# Designing a nanobody against replication protein A

The target is replication protein A from Methanococcus maripaludis, possibly a single domain of it: MNYKISELMPNLSGTINAEVVAAYPKKEFSRKDGTKGQLKSLFLKDDTGSIRGTLWNELADFEVKKGDIAEVSGYVKQGYSGLEISVDNIGIIEKSLEHHHHHH

The starting nanobody, numbered sequentially along its chain, is: QVQLQESGGGLVQAGGSLRLSCAASGSISRIKAMGWYRQAPGKQRELVAVITRRGTNYADSVKGRFTISRDNAKNTVYLQMDSLRPEDTAVYYCNAGVVEARPQNYWGQGTQVTVSS

A model of the two together, with the target as the first chain:
Amino acid sequence: MNYKISELMPNLSGTINAEVVAAYPKKEFSRKDGTKGQLKSLFLKDDTGSIRGTLWNELADFEVKKGDIAEVSGYVKQGYSGLEISVDNIGIIEKSLEHHHHHH
Amino acid sequence: QVQLQESGGGLVQAGGSLRLSCAASGSISRIKAMGWYRQAPGKQRELVAVITRRGTNYADSVKGRFTISRDNAKNTVYLQMDSLRPEDTAVYYCNAGVVEARPQNYWGQGTQVTVSS
Repeated sequence: MNYKISELMPNLSGTINAEVVAAYPKKEFSRKDGTKGQLKSLFLKDDTGSIRGTLWNELADFEVKKGDIAEVSGYVKQGYSGLEISVDNIGIIEKSLEHHHHHH
Repeated sequence: QVQLQESGGGLVQAGGSLRLSCAASGSISRIKAMGWYRQAPGKQRELVAVITRRGTNYADSVKGRFTISRDNAKNTVYLQMDSLRPEDTAVYYCNAGVVEARPQNYWGQGTQVTVSS
């Protein structure tokens, strides 16, 4: 089921269509067992609200830019600042001009 | 602020049915979603069903057995539970998702459902 951001609830798995308001640089981290992980944070909005999304590990390499319209699927959890979505799958519905060039 | 009151829990034999109710009061015009959660002893609280103005969704473990519905005139959400199994035994909680400046969630106090084998 596709949701509006305002309809999201804790522990829900669902899909939203949202604009990428910000795509933060990829970060690397070390786990307790010595293995490496990575993440990329997104700030997403639709006409009803906004939510932070996290692209974990291999998804952090996904090319996404501010202004892209994305279909985002994942697990919703209660975070420190409100609900967050841990992304399982992402696809770009509409690319921004900024996606290919930085001329605006 | 939103207040939620669950009712309809109880003891039922496996294969039986129960209907839970969740009546909402207060600032109900800002409710965007309502849902049922459950928590069995020693387990994490899990989402069972959600209803929005756009549709419904269910946990895989209850699909085809449970039905969520809403009576807008009574501001009440229902969970019809059919073909109950002992593993459905839990405290069931109603939740309302409300959006003001930020998303907020309001919880009921819970109602016990016990399914005997």

Every structure and binding outcome described here is computed rather than measured.

## Position 52 and the CDR1 and CDR3 loops

The first design makes the replacement T52V in CDR2, where Thr52 rests against target Tyr3 and Glu7. Relative to the starting nanobody, T52V is predicted to strengthen the association. Val52 lies against target Met1 and Glu7, while binder Arg45 loses its backbone hydrogen bond to target Asn11 and binder Val50 leaves target Leu12. Exchanging a hydroxyl for a methyl group probably suits the partly nonpolar surroundings. This design becomes the current lead.

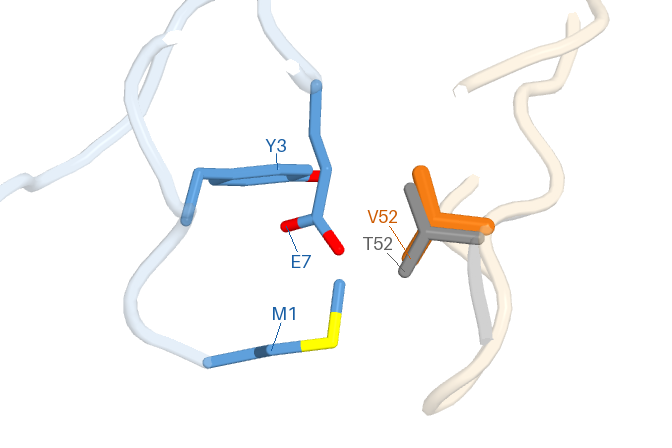
T52V beside target Met1, Tyr3 and Glu7, with the old side chain gray, the new one orange and target residues blue. Dashes in these pictures mark polar contacts in a single prediction; the text goes by what most predictions agree on, which may be fewer bonds.

Next comes V99L in CDR3, where Val99 touches target Ser6. Following this replacement, the nanobody is expected to bind about as strongly as before. Leu99 only grazes target Ser6 and Thr48, and binder Tyr37 loses a contact with target Asn11. The longer side chain apparently finds nothing to fill, and the lead keeps valine.

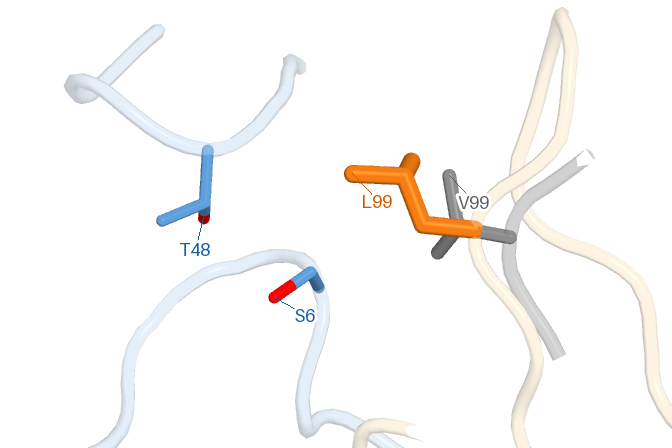
V99L with target Ser6 and Thr48.

The next design combines K32R in CDR1 with V99A and Q104A in CDR3. Lys32 and Val99 both meet target Ser6, whereas Gln104 has no stable partner. Engineered into the current lead, the three greatly loosen predicted binding and are discarded. No reliable binding arrangement emerges, and the effect cannot be assigned to any one replacement.

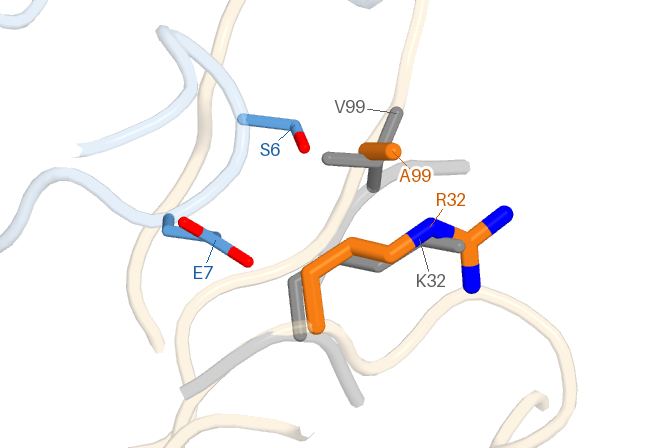
K32R and V99A with target Ser6 and Glu7.

R102P alters a CDR3 arginine that makes no consistent contact. Relative to the current lead, it gives a poorer predicted binder and is set aside. Pro102 also lacks a partner, and binder Tyr37 slips off target Asn11. The contacts explain little, although proline may restrict this particular loop sequence unfavorably.

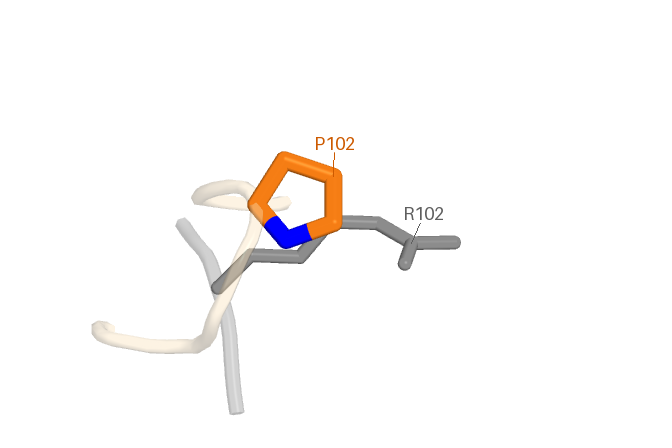
R102P, with no target residue near enough to draw.

## Around target Met9, Pro10 and Tyr3

V50R replaces a CDR2 valine that sits against target Met9. Predicted affinity falls sharply, so Val50 stays. The variant has no dependable docked position, plausibly because a long, charged side chain cannot fit where a small hydrocarbon meets methionine.

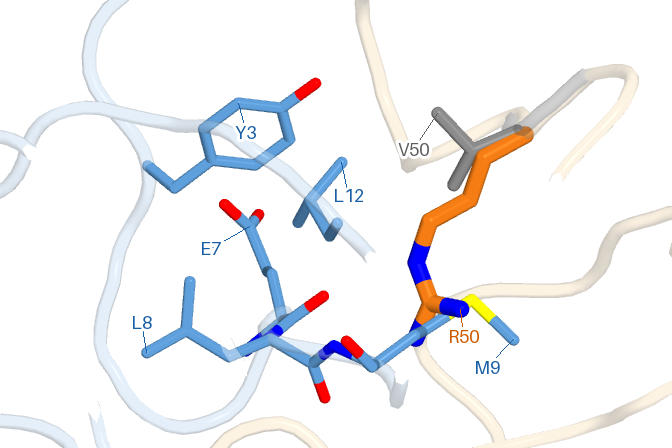
V50R laid onto the earlier design's pose, with target Tyr3, Glu7, Leu8, Met9 and Leu12.

In CDR3, N105S shortens a side chain that leans on target Pro10. With this replacement, the nanobody likely ranks below the current lead as a binder. Ser105 still touches that proline, so the contacts leave the difference unexplained. Asparagine is retained.

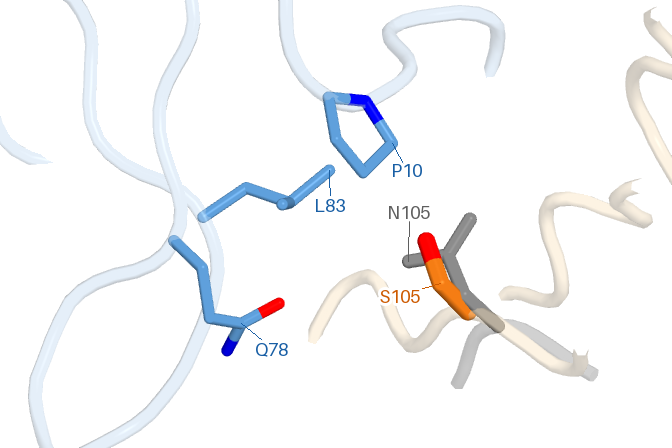
N105S with target Pro10, Gln78 and Leu83.

G97F adds an aromatic ring at a CDR3 glycine that just brushes target Met9. Relative to the current lead, it is predicted to weaken the association greatly. The complex no longer settles into a credible arrangement, suggesting that there is no room for the ring or that the loop needs glycine's flexibility. Gly97 remains.

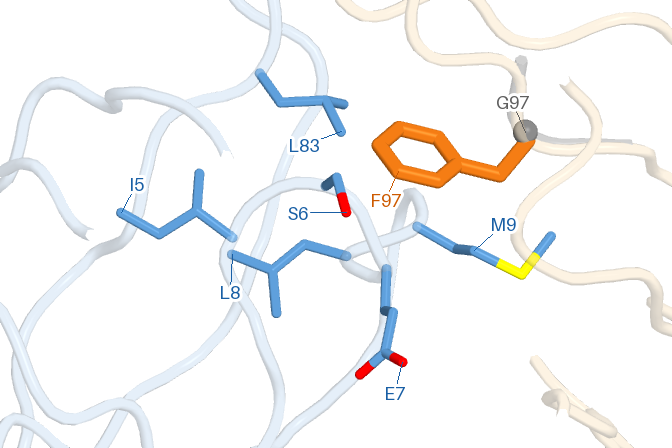
G97F laid onto the earlier design's pose, with target Ile5, Ser6, Glu7, Leu8, Met9 and Leu83.

N57D changes a CDR2 asparagine that forms a hydrogen bond with target Tyr3. Following N57D, the nanobody is predicted to bind more strongly. Asp57 keeps the bond, and its charged carboxylate may be a better acceptor for the tyrosine hydroxyl. Binder Arg45 also regains its backbone hydrogen bond to target Asn11, while binder Tyr37 loses contact with that residue. The current lead now carries T52V and N57D.

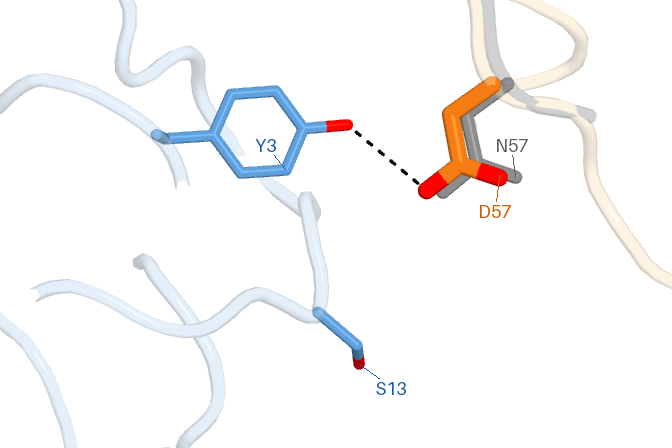
N57D with target Tyr3 and Ser13.

## CDR1 and the tip of CDR3

K32R is now made alone, at the lysine touching target Ser6. Engineered into the current lead, it preserves predicted binding. Arg32 makes the same contact, as might be expected of another long, basic side chain, and the lead is unchanged. The earlier triple replacement therefore probably owes its outcome to V99A, Q104A or the combination.

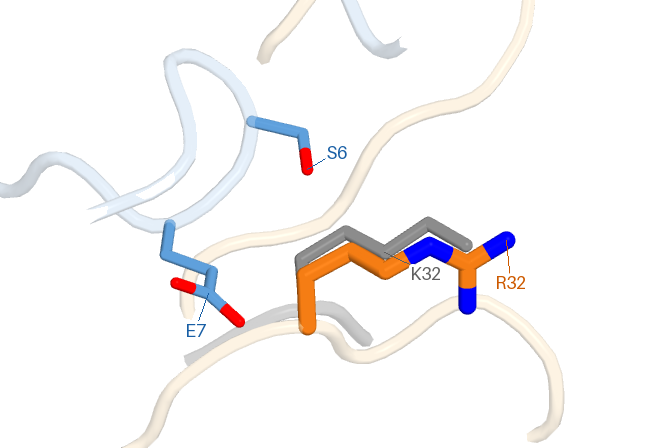
K32R with target Ser6 and Glu7.

The following design joins K32R with E100G and R102P. Lys32 touches target Ser6, while neither Glu100 nor Arg102 engages the target consistently. Relative to the current lead, the combination makes a better predicted binder, and all three replacements are carried forward.

Arg32 now reaches target Glu7 as well as Ser6, and Gly100 skims target Ser50. Pro102 settles against target Gly82 and Leu83, and the neighboring Pro103 meets target Ile5 and Ser6, although binder Val99 leaves Ser6. Glycine may permit a turn that presents both proline rings to the target, which would explain why R102P behaves differently alone. No design isolates E100G, however, so the credit belongs to the set.

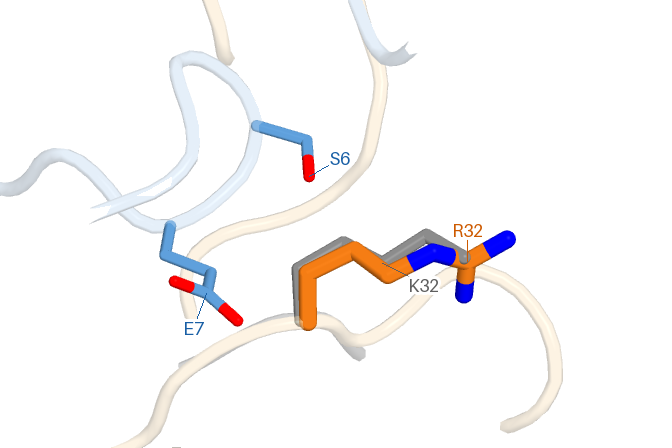
K32R, one of this design's replacements, with target Ser6 and Glu7.

I28T, R54G and P102E are then made together. Ile28 in CDR1 has no stable contact, and Pro102 lies on target Gly82 and Leu83. Arg54 in CDR2 forms a salt bridge with target Glu7 and a hydrogen bond to the backbone of target Asn2. Predicted affinity goes down, and the lead stands. Thr28 and Glu102 find no lasting partner, and Gly54 only grazes target Met1. Binder Arg32 also leaves target Glu7, and binder Pro103 leaves target Ser6. Lost CDR3 packing is a plausible cause, but the individual effects cannot be separated.

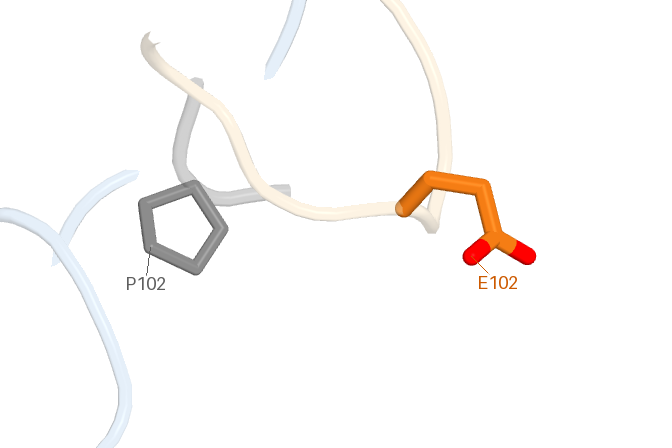
P102E, with the old binder laid onto the new pose and no target residue near enough to draw.

## Target Met9, the N-terminus and the surface facing CDR3

N95D puts a charge at the base of CDR3, where Asn95 touches target Met9. With N95D, the nanobody likely ranks far below the current lead as a binder. Asp95 keeps the contact, so the cost may come from burying a carboxylate beside a methionine that cannot compensate its charge. Asn95 is kept.

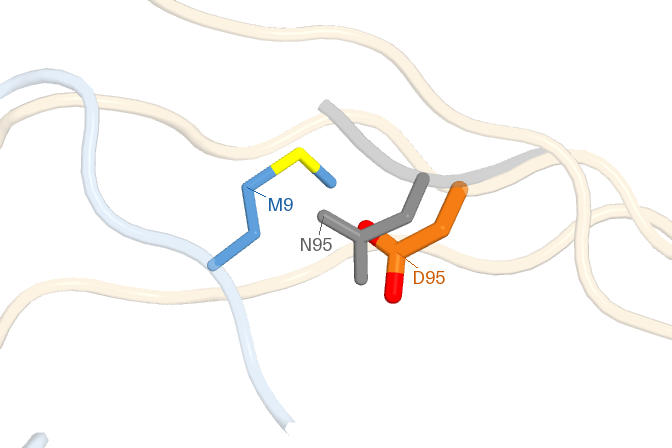
N95D with target Met9.

V52F enlarges a valine that, in the current lead, nestles against target Met1, Tyr3 and Glu7. The replacement is predicted to weaken the association greatly and is dropped. Phe52 touches the same residues, but contacts vanish elsewhere: binder Arg32 with target Glu7, binder Leu47 with target Asn11, and binder Pro103 with target Ser6. The ring may wedge the two surfaces apart.

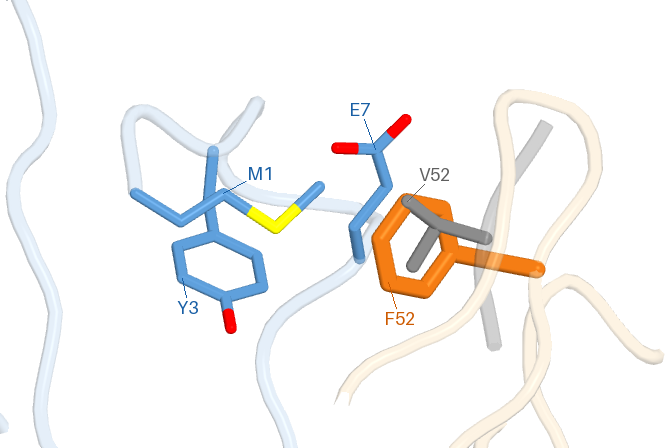
V52F with target Met1, Tyr3 and Glu7.

R54K exchanges the arginine bonded to target Glu7 and the Asn2 backbone for another basic residue. Following R54K, the nanobody is expected to bind about as strongly as before. Lys54 holds no consistent contact, which suggests that the arginine's bonds contribute less than their appearance implies. The lead keeps Arg54.

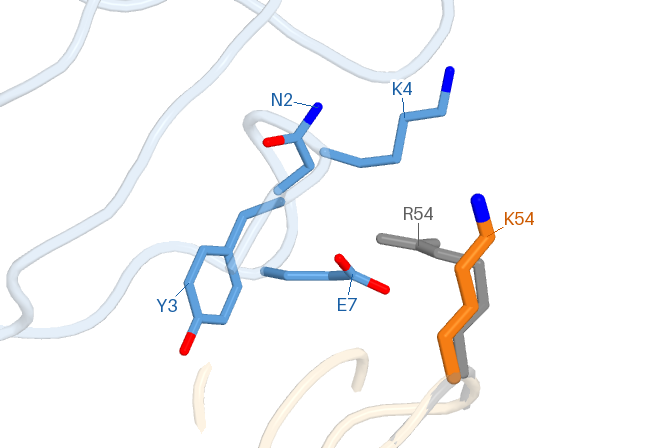
R54K with target Asn2, Tyr3, Lys4 and Glu7.

Another design combines G100Q, P102R and N105D in CDR3. Gly100 skims target Ser50, Pro102 rests on target Gly82 and Leu83, and Asn105 touches target Pro10. Engineered into the current lead, these replacements greatly loosen predicted binding and are not kept. Gln100 and Arg102 have no stable partners, and binder Pro103 loses target Ile5 and Ser6. Asp105 still meets target Pro10. The loop tip seems to lose its fitted shape, although the new charge at 105 could also contribute.

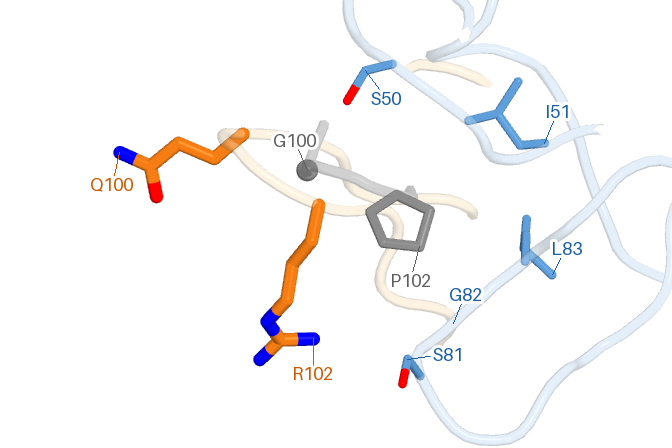
P102R and G100Q with target Ser50, Ile51, Ser81, Gly82 and Leu83.

V52N, R54H and A101N span CDR2 and CDR3. Val52 contacts target Met1, Tyr3 and Glu7, Arg54 bonds to target Asn2 and Glu7, and Ala101 lightly touches target Ser50. Relative to the current lead, this design is a much poorer predicted binder and is not adopted. Asn52 scarcely reaches target Tyr3 and Glu7, while His54 makes a hydrogen bond to Glu7. Asn101 meets target Gly49 and forms hydrogen bonds with target Ser50, including its backbone. These bonds may fail to repay the lost packing at 52, though no replacement is tested alone.

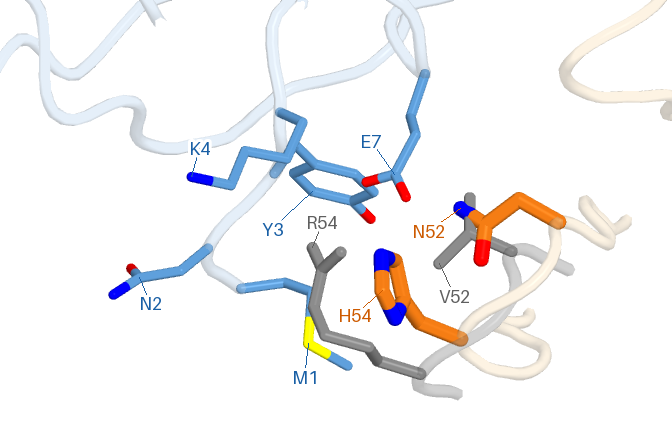
R54H and V52N with target Met1, Asn2, Tyr3, Lys4 and Glu7.

## What this target wants from a binder

The best design carries K32R, T52V, N57D, E100G and R102P. It has a confidently modelled interface and is predicted to bind far better than the starting nanobody.

Its sequence is: QVQLQESGGGLVQAGGSLRLSCAASGSISRIRAMGWYRQAPGKQRELVAVIVRRGTDYADSVKGRFTISRDNAKNTVYLQMDSLRPEDTAVYYCNAGVVGAPPQNYWGQGTQVTVSS

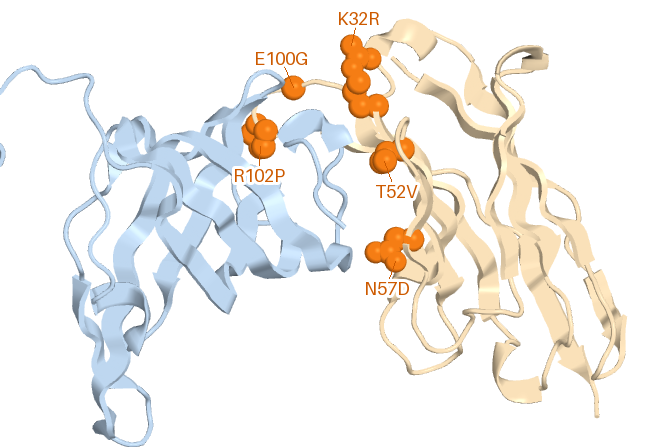
The final complex, with the target pale blue, the binder pale orange and side chains that differ from the start as orange spheres.

The predictions favor compact, uncharged residues around target Met9, as supplied by binder Ala33, Val50, Asn95 and Gly97. Near the target's N-terminus, they favor valine at 52 and an aspartate at 57 to pair with target Tyr3. Either lysine or arginine serves at binder positions 32 and 54. Framework residues Tyr37, Arg45 and Leu47 cover target Pro10 to Leu12, with binder Asn105 preferred over serine beside that proline.

In CDR3, the predictions favor Gly100 and Pro102 together, in a design that also carries Arg32, with Pro102 and Pro103 lying against target Gly82, Leu83, Ile5 and Ser6. They disfavor aromatic bulk at binder positions 52 and 97, arginine at 50, aspartate at 95, and Pro102 introduced on its own.